# Antibody variants against an Enterococcus heavy metal-binding domain-containing protein

Target, the heavy metal-binding domain-containing protein from Enterococcus: MRRFDDKYDEGKEAARRMKEIILSTGNINRSYVVRDVIYVAEKFTVDLFDAEVNVDEAMDAAKVHLQEKAARYGADAVINCHFDHEHHTENGQTHSQIFAYGTVVQFIQSTIGG

Starting antibody Fv, numbered sequentially along each chain: VH: DVQLQESGPGLVKPSQSLSLTCTVTGYPDPSVYRWNWIRQFPGNKLEWMGYIFGKRLTSYNPSLKSRISITRDTSKNQFFLQLNSVTTEDTATYYCAITVLDYHYWGQGTLVTVSA VL: DIVLTQSPTIMSVSPGEKVTLTCSASSSVDPGYLYWYQQKPGSSPKVWIYSASKLASGVPARFSGSGSGTSYSLTISSMEAEDAASYFCLQYSNNRFTFGGGTKLELK

Predicted structure:
């Protein structure tokens, strides 16, 4: 009888592979198949233009969220990514959102034909 | 090998602030994790309180947003909960958790009792 | 925000019986961000089912998950004593997690 080895941390491996998913705002120089279009919205209760807010962190949240959704397809990349942002003020509090989308692709081996 | 440990006072008086620390070890890249606080009330109900992503990006349960603050010390692998103006209804077991994709890592929890 | 409703709050089941736990959402939820947790007394909750239907590592094959939109369920094909626990559904949307109220599953 084989025991599961719970020392292998699937979450750490999954996080590493997710981070390896390529995000491109354009195409990519690889052969691929298209699996789907995905989109995310990242909402924040801070003004992204406030001097104390790190815009890089807000963009990273949107990128990580795209990579999370892409990982469910076994994706190698998300291409033609678009990032849009907006903010509004309600009762004196600023709310910010980054909306992002892209095309999920899996690379195919192109050497067989060639 | 991801491990989380809550620490802080187990007893807090009403109207004061509850402050907890979570120490996290064994994670490979802090930039992809959401760093959460969750609590469980005596009736076993769970409530997600909020998370921090990166250094300052927070998302809070709307029922708590005027009272809650979550901060993180990236140099010490710690993140913190502050809950202001507590009442006896804030008595609960408080858990810290970090999440990435479908993998959720929880601490053991720490009971905080709010009592005069 | 999305409200997750689990009924009943307590369920007693004899060994060997089929168990179905339900989780209803106030609006549509992405199944990819729908989780089930199992919690035993004295322990932290553990992810039991993720992506609505996928079993976490070490979860017995008698468990299954299903659903889409606003209606999700966790099924145990044949109740075992070790399955007695509290079960919670969880969803992530709009940068927020939401737990269901939980169902305590007891062995009759």
């Amino acid at each position: 009888m084989r025991r599961f080895d719970d020392k292998y941390d699937e979450g750490k491996e999954a996080a590493r592979r997710m981070k390896e998913i390529i995000l491109s705002t354009g195409n990519i120089n690889r052969s691929y198949v298209v699996r789907d279009v995905i989109y995310v919205a990242e909402k924040f209760t801070v003004d992204l233009f406030d001097a104390e807010v790190n815009v890089d962190e807000a963009m990273d949240a949107a990128k990580v969220h795209l990579q999370e959704k892409a990982a469910r397809y076994g994706a190698d990349a998300v291409i033609n990514c678009h990032f849009d942002h907006e903010h509004h003020t309600e009762n004196g509090q600023t709310h910010s959102q980054i909306f992002a989308y892209g095309t999920v692709v899996q690379f195919i081996q192109s050497t067989i034909g060639g | 090998d991801v491990q989380l440990q809550e620490s802080g006072p187990g007893l807090v008086k009403p109207s004061q602030s509850l402050s907890l620390t979570c120490t996290v070890t064994g994670y490979p890249d802090p930039s992809v994790y959401r760093w959460n606080w969750i609590r469980q009330f005596p009736g076993n109900k769970l409530e997600w309180m909020g998370y921090i992503f990166g250094k300052r990006l927070t998302s809070y349960n709307p029922s708590l947003k005027s009272r809650i603050s979550i901060t993180r010390d990236t140099s010490k692998n710690q993140f913190f909960l502050q809950l202001n103006s507590v009442t006896t209804e804030d008595t609960a077991t408080y858990y810290c958790a970090i999440t990435v994709l479908d993998y959720h890592y929880w601490g053991q929890g720490t009971l905080v009792t709010v009592s005069a | 925000d999305i409200v997750l409703t689990q009924s009943p709050t307590i369920m007693s089941v004899s060994p060997g019986e089929k168990v179905t736990l339900t989780c209803s959402a106030s609006s549509s939820v992405d199944p990819g961000y729908l989780y089930w947790y199992q919690q035993k007394p004295g322990s932290s909750p553990k992810v039991w089912i993720y992506s609505a239907s996928k079993l976490a590592s070490g979860v017995p094959a008698r468990f299954s998950g299903s659903g889409s939109g606003t209606s999700y369920s966790l099924t145990i094909s044949s109740m075992e004593a070790e399955d007695a626990a509290s079960y919670f559904c969880l969803q992530y949307s709009n940068n927020r997690f939401t737990f269901g109220g939980g169902t305590k599953l007891e062995l009759k």

All structures and binding effects described here were predicted by computation rather than measured in a laboratory.

## CDR-H1 and CDR-H3

The first variant, VH Asp29→Gln/Tyr103→Gln/Tyr105→Ser, lowered predicted affinity, and the starting design remained the parent sequence. Gln29 could not keep the aspartate's salt bridge to target Lys19. Gln103 still lay against target Glu10 and Gly11 but lost Ala14, while Ser105 gave up the tyrosine's hydrogen bonds to target Asp9 and the Gly11 and Lys12 backbone. Any of these losses could have outweighed a new hydrogen bond from VH Lys65 to target Thr45.

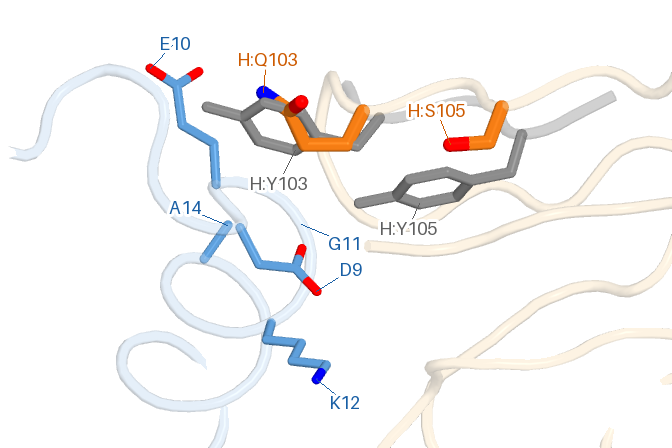
VH Tyr103→Gln/Tyr105→Ser is shown near target Asp9, Glu10, Gly11, Lys12 and Ala14, with old side chains gray, new ones orange and target residues blue. Only one of the repeated predictions is pictured each time, with dashes for its possible hydrogen bonds; the text goes by what most predictions agree on, which may be fewer bonds.

VH Tyr105→Phe left predicted affinity about the same and was not kept. Without the hydroxyl, the hydrogen bonds disappeared and the ring settled against target Tyr8. Either those bonds contributed little or the aromatic contact made up for them.

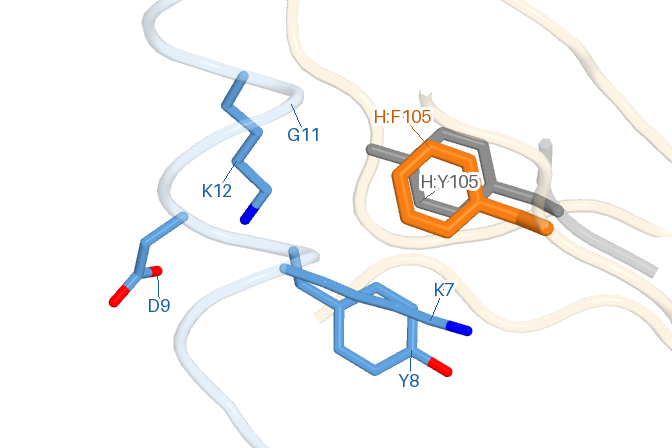
VH Tyr105→Phe is shown with target Lys7, Tyr8, Asp9, Gly11 and Lys12.

Predicted affinity also held steady with VH Ser31→Ile, which was set aside. The serine had only grazed target Lys19 and Val64, whereas isoleucine rested on Asp60, a poor partner for a hydrocarbon side chain. VH Asp1 also came near the like-charged target Asp9.

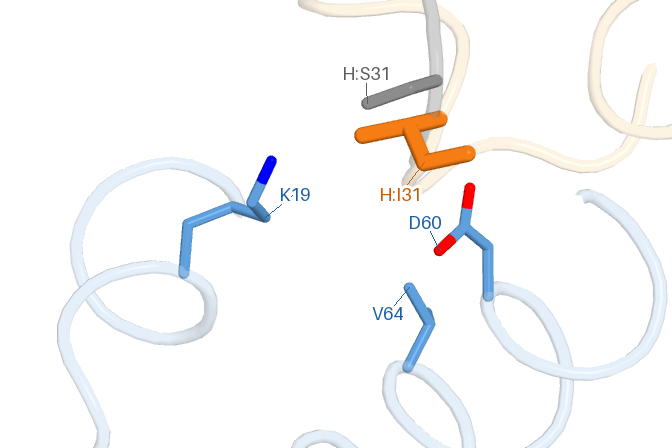
VH Ser31→Ile is shown with target Lys19, Asp60 and Val64.

## Around target Arg72

With VH Arg34→Thr and VL Gly32→Leu/Ser93→Asp, predicted affinity rose, and this variant became the parent sequence. Leu32 kept the glycine's backbone hydrogen bond to target Arg72 and added side-chain packing against Arg72 and Tyr73. Thr34 surrendered a salt bridge to target Glu68, and VL position 93 had no stable contact before or after. Elsewhere, VH Arg56 gained a salt bridge to target Glu57. The added nonpolar contact plausibly helped, but no edit was tested separately.

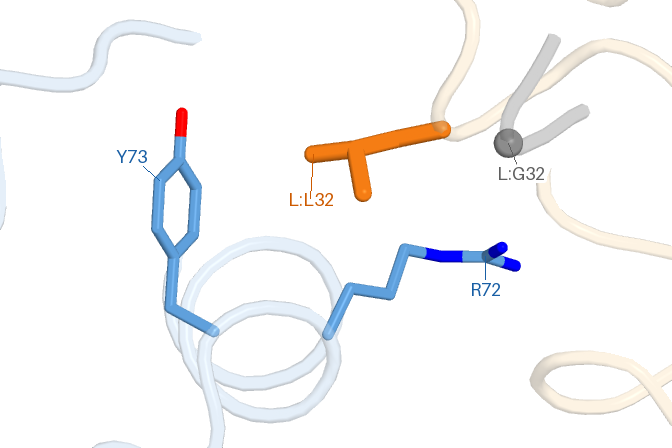
VL Gly32→Leu is shown beside target Arg72 and Tyr73.

VL Leu32→Trp made no appreciable difference to predicted affinity, so leucine stayed. Tryptophan preserved the backbone bond and packing at target Arg72 but lost Tyr73. The extra bulk apparently offered no advantage.

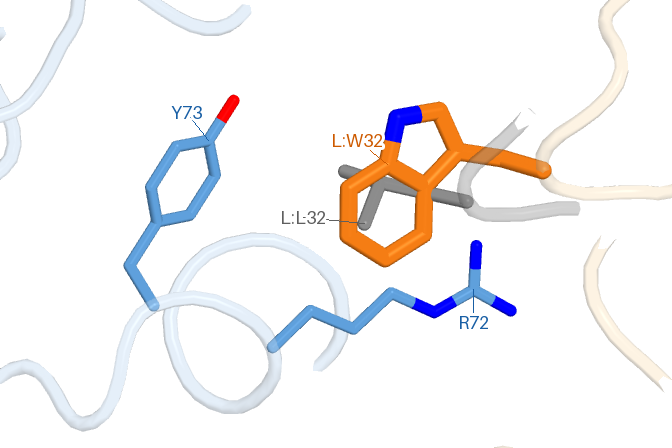
VL Leu32→Trp is shown beside target Arg72 and Tyr73.

Combining VH Tyr103→Phe/Tyr105→Gly with VL Tyr33→His made predicted affinity fall sharply, and the variant was dropped. In the parent sequence, VH Tyr103 had covered target Glu10, Gly11 and Ala14, VH Tyr105 had hydrogen-bonded to Asp9, and VL Tyr33 had leaned on Lys69 and Arg72. The variant could not be placed reliably on the target, so its contacts were unknown. Changing three tyrosines across two patches may have removed too much support.

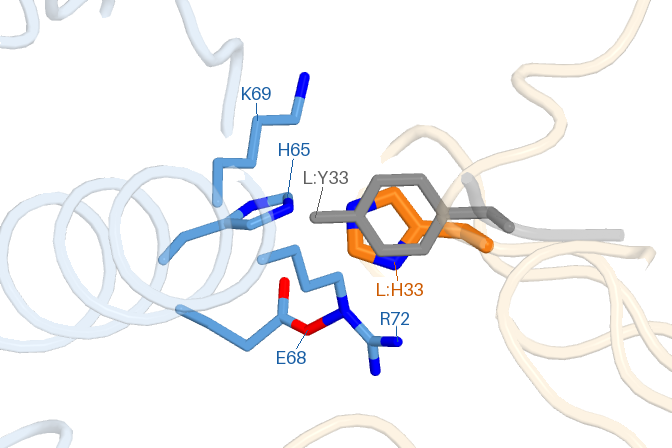
VL Tyr33→His is shown with target His65, Glu68, Lys69 and Arg72.

## CDR-H2 and CDR-H3

VH Phe53→Met/Arg56→Lys/Tyr105→Phe brought a large fall in predicted affinity and was discarded. The ring at 53 had spanned target Ala61 and Val64, but methionine reached only Ala61. Lys56 kept the positive charge yet lost the salt bridge to target Glu57, perhaps because it lacked arginine's reach and broad bonding group. Phe105 left target Asp9 and merely brushed Lys7. That edit had been neutral in the starting design, which cast suspicion on the two CDR-H2 edits.

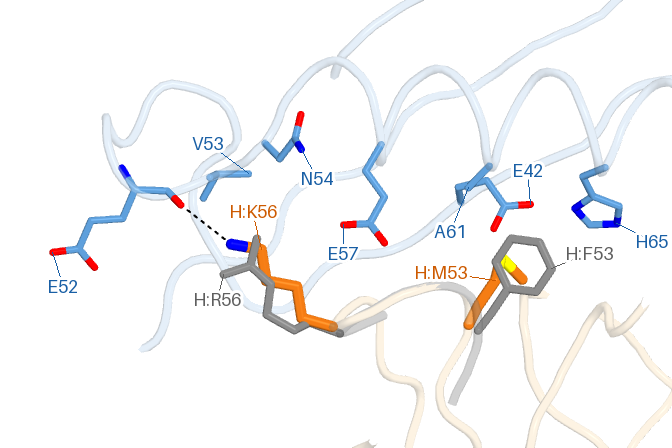
VH Phe53→Met/Arg56→Lys is shown with target residues including Glu52, Glu57, Ala61 and His65.

Predicted affinity dropped steeply for VH Lys55→Arg/Tyr103→Pro with VL Asn94→Arg, leaving the parent sequence in place. Arg55 turned a marginal contact with target Glu57 into a salt bridge and a backbone hydrogen bond, but VH Arg56 lost its own bridge there. Pro103 abandoned the tyrosine's patch, and the VH Asp102 bridge to target Arg72 also vanished. VL Arg94 lost the asparagine's hydrogen bond to target Lys43, possibly through charge repulsion. Proline may also have distorted CDR-H3.

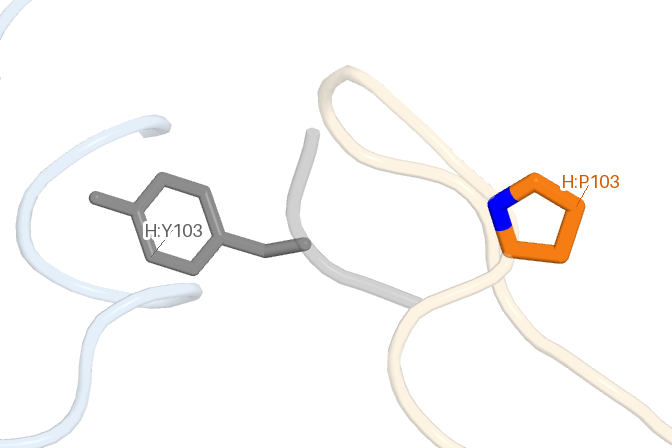
VH Tyr103→Pro is shown with the old binder laid onto the new pose and no target residue close enough to draw.

On its own, VH Tyr103→Phe lowered predicted affinity and was rejected. Although only a hydroxyl was removed, the ring no longer held against target Glu10, Gly11 and Ala14, and new packing of VL Asn95 on target Lys43 did not compensate. No hydrogen bond had been evident for that hydroxyl, so the contacts left the ring's departure unexplained.

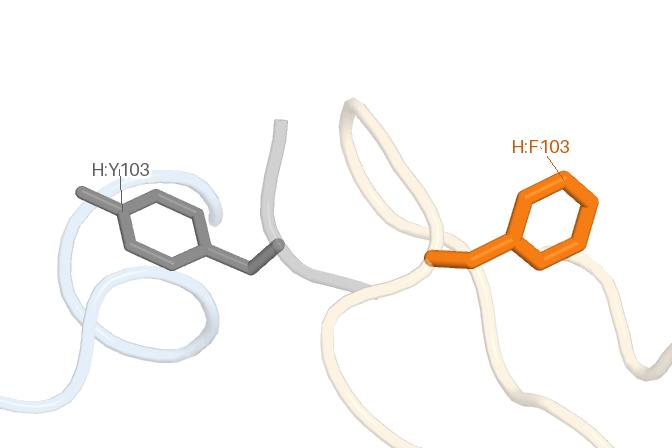
VH Tyr103→Phe is shown with the old binder laid onto the new pose and no target residue close enough to draw.

VH Phe53→Tyr/Arg56→Ala with VL Tyr50→Phe reduced predicted affinity and was not carried forward. Tyr53 gained a hydrogen bond to target Asp60 and kept Ala61, but let go of Val64. Ala56, short and uncharged, could not bridge to target Glu57. VL framework position 50 made no lasting contact in either form. Losing the Val64 packing or the salt bridge probably mattered, though the two were not separated.

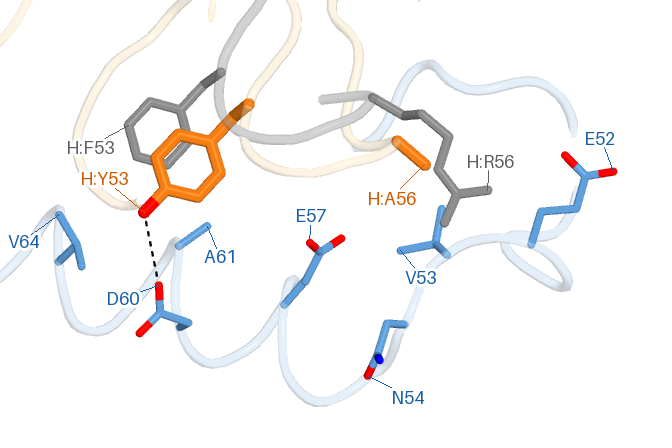
VH Phe53→Tyr/Arg56→Ala is shown with target residues including Glu57, Asp60, Ala61 and Val64.

For VH Tyr27→Leu/Leu57→Arg/Asp102→Ser, predicted affinity was essentially unchanged, and the parent sequence stood. Arg57 traded leucine's packing on target Phe44 for a salt bridge to Glu42 and a hydrogen bond to the Lys43 backbone, while lying along Glu57 and Ala58. Ser102 lost the bridge to target Arg72. Leu27 came off target Lys12, which VH Pro28 now touched. Gains and losses may have cancelled.

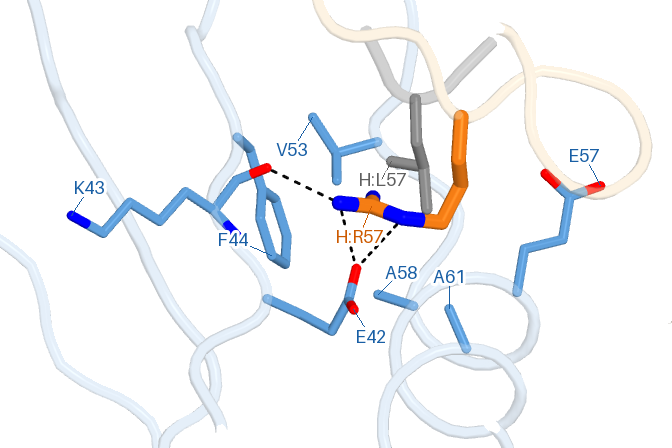
VH Leu57→Arg is shown with target residues including Glu42, Lys43, Phe44, Glu57 and Ala58.

VH Tyr27→Phe/Leu101→Gln/Tyr103→Val likewise had little effect on predicted affinity and was not adopted. Phe27 loosened its contact with target Lys12. Gln101 retained leucine's packing on target Ala14, Met18 and Glu68, and exchanged a backbone hydrogen bond to Arg72 for bonds to Glu68. Val103 held target Glu10 and Gly11 but not Ala14. Tyrosine was therefore replaceable at 103 in this combination, perhaps because the new bonds from Gln101 compensated.

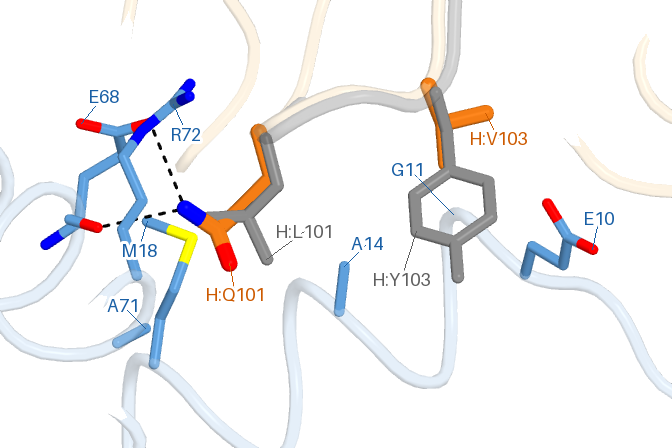
VH Leu101→Gln/Tyr103→Val is shown with target residues including Glu10, Gly11, Ala14, Met18 and Glu68.

Predicted affinity barely moved with VH Val100→Ile, and valine was retained. Isoleucine kept the nonpolar contacts with target Ala15 and Met18 and extended to Gly11. The site seemed to have room for another carbon without rewarding it.

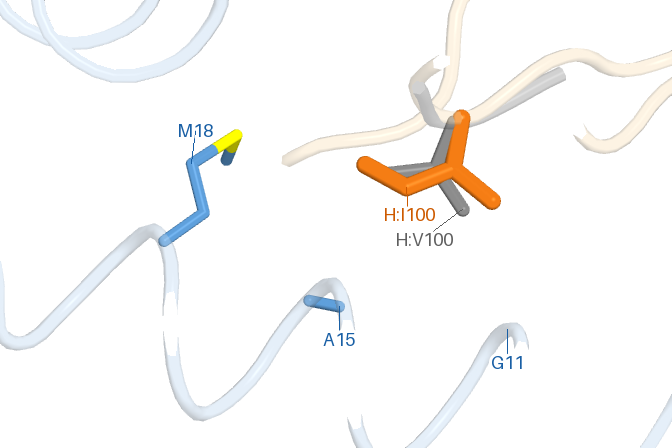
VH Val100→Ile is shown with target Gly11, Ala15 and Met18.

## CDR-L3

VL Phe97→Tyr was neutral for predicted affinity and was left out. Neither ring engaged the target consistently, so the added hydroxyl presumably had no partner there.

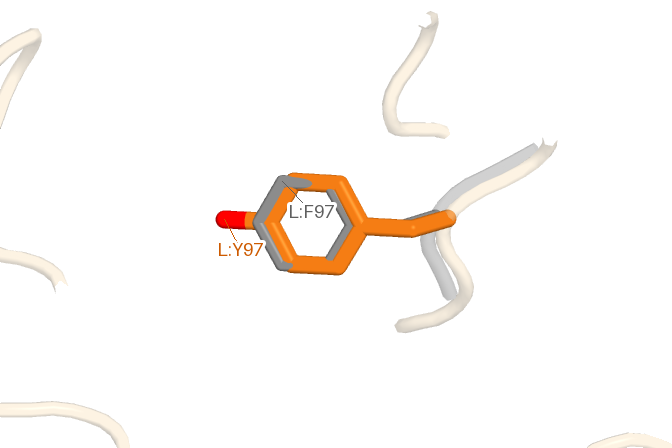
VL Phe97→Tyr is shown with no target residue close enough to draw.

VL Asn95→Gln raised predicted affinity and was kept. Asparagine had hydrogen-bonded to the backbone of target Lys43. Glutamine, one methylene longer, instead bonded to both Glu42 on that strand and His65 on a helix, and packed against His65. VH Tyr51, Leu57 and Ser59 gained contacts with target Phe44, Ala58 and the Lys43 backbone, respectively. VH Val32 lost target Met18, and VL Asn94 lost its bond to Lys43. This single edit accounted for the rise, probably through its longer reach and the accompanying adjustment of CDR-H2.

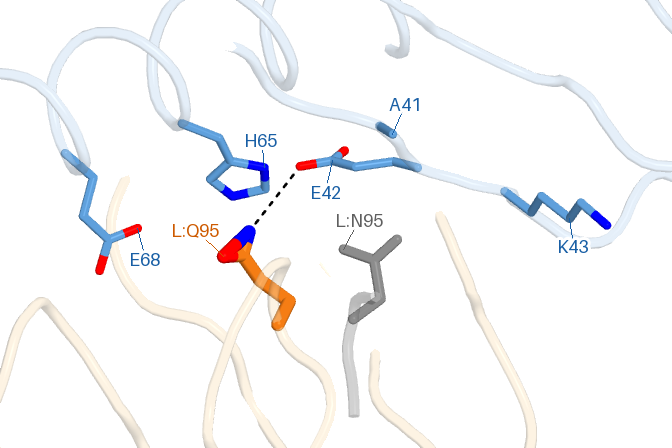
VL Asn95→Gln is shown with target Ala41, Glu42, Lys43, His65 and Glu68.

## What the target wants from a binder

The best design carried VH Arg34→Thr and VL Gly32→Leu/Ser93→Asp/Asn95→Gln. Its predicted affinity was far above that of the starting design, and its interface was modelled with confidence.

Final sequence: VH: DVQLQESGPGLVKPSQSLSLTCTVTGYPDPSVYTWNWIRQFPGNKLEWMGYIFGKRLTSYNPSLKSRISITRDTSKNQFFLQLNSVTTEDTATYYCAITVLDYHYWGQGTLVTVSA VL: DIVLTQSPTIMSVSPGEKVTLTCSASSSVDPLYLYWYQQKPGSSPKVWIYSASKLASGVPARFSGSGSGTSYSLTISSMEAEDAASYFCLQYDNQRFTFGGGTKLELK

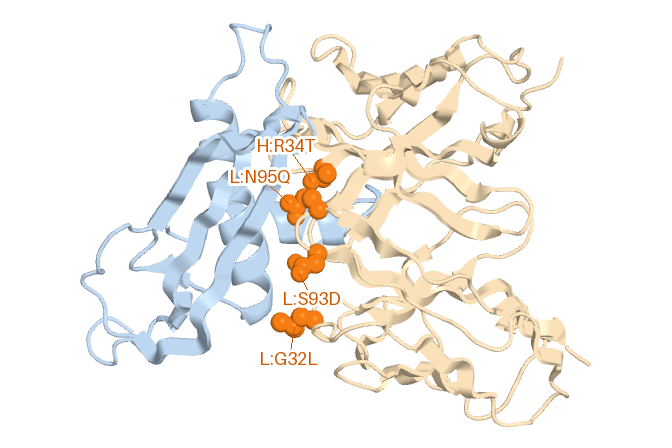
The whole final complex is shown with the target pale blue, the binder pale orange and side chains that differ from the start as orange spheres.

In the light chain, the predictions favored glutamine at VL 95, a polar side chain long enough to join target Glu42 and His65. Leucine at VL 32 covered target Tyr73, and VL Tyr33 lay against Lys69 and Arg72. In the final model, VL Asp93 also formed a salt bridge to target Lys69, although its separate value was untested.

In CDR-H3, the predictions favored nonpolar packing from VH Val100 and Leu101 over target Ala14, Ala15 and Met18, with isoleucine tolerated at 100 and glutamine, in combination, at 101. Tyrosine was the safest choice at VH 103, against target Glu10, Gly11 and Ala14, and an aromatic ring was safest at VH 105. VH Asp102 paired with target Arg72, but one variant lost that bridge without a net cost.

In CDR-H2, they favored phenylalanine at VH 53 against target Ala61 and Val64, and arginine at VH 56 between the acidic Glu52 and Glu57, although these two were only ever changed together. VH Tyr51 and Leu57 covered target Phe44.

The predictions argued against phenylalanine at VH 103 and, less directly, against proline there, very small residues at VH 105, and replacing VH Phe53 and Arg56 together. Added bulk at VH 31, VH 100 or VL 32 beyond leucine brought no predicted gain.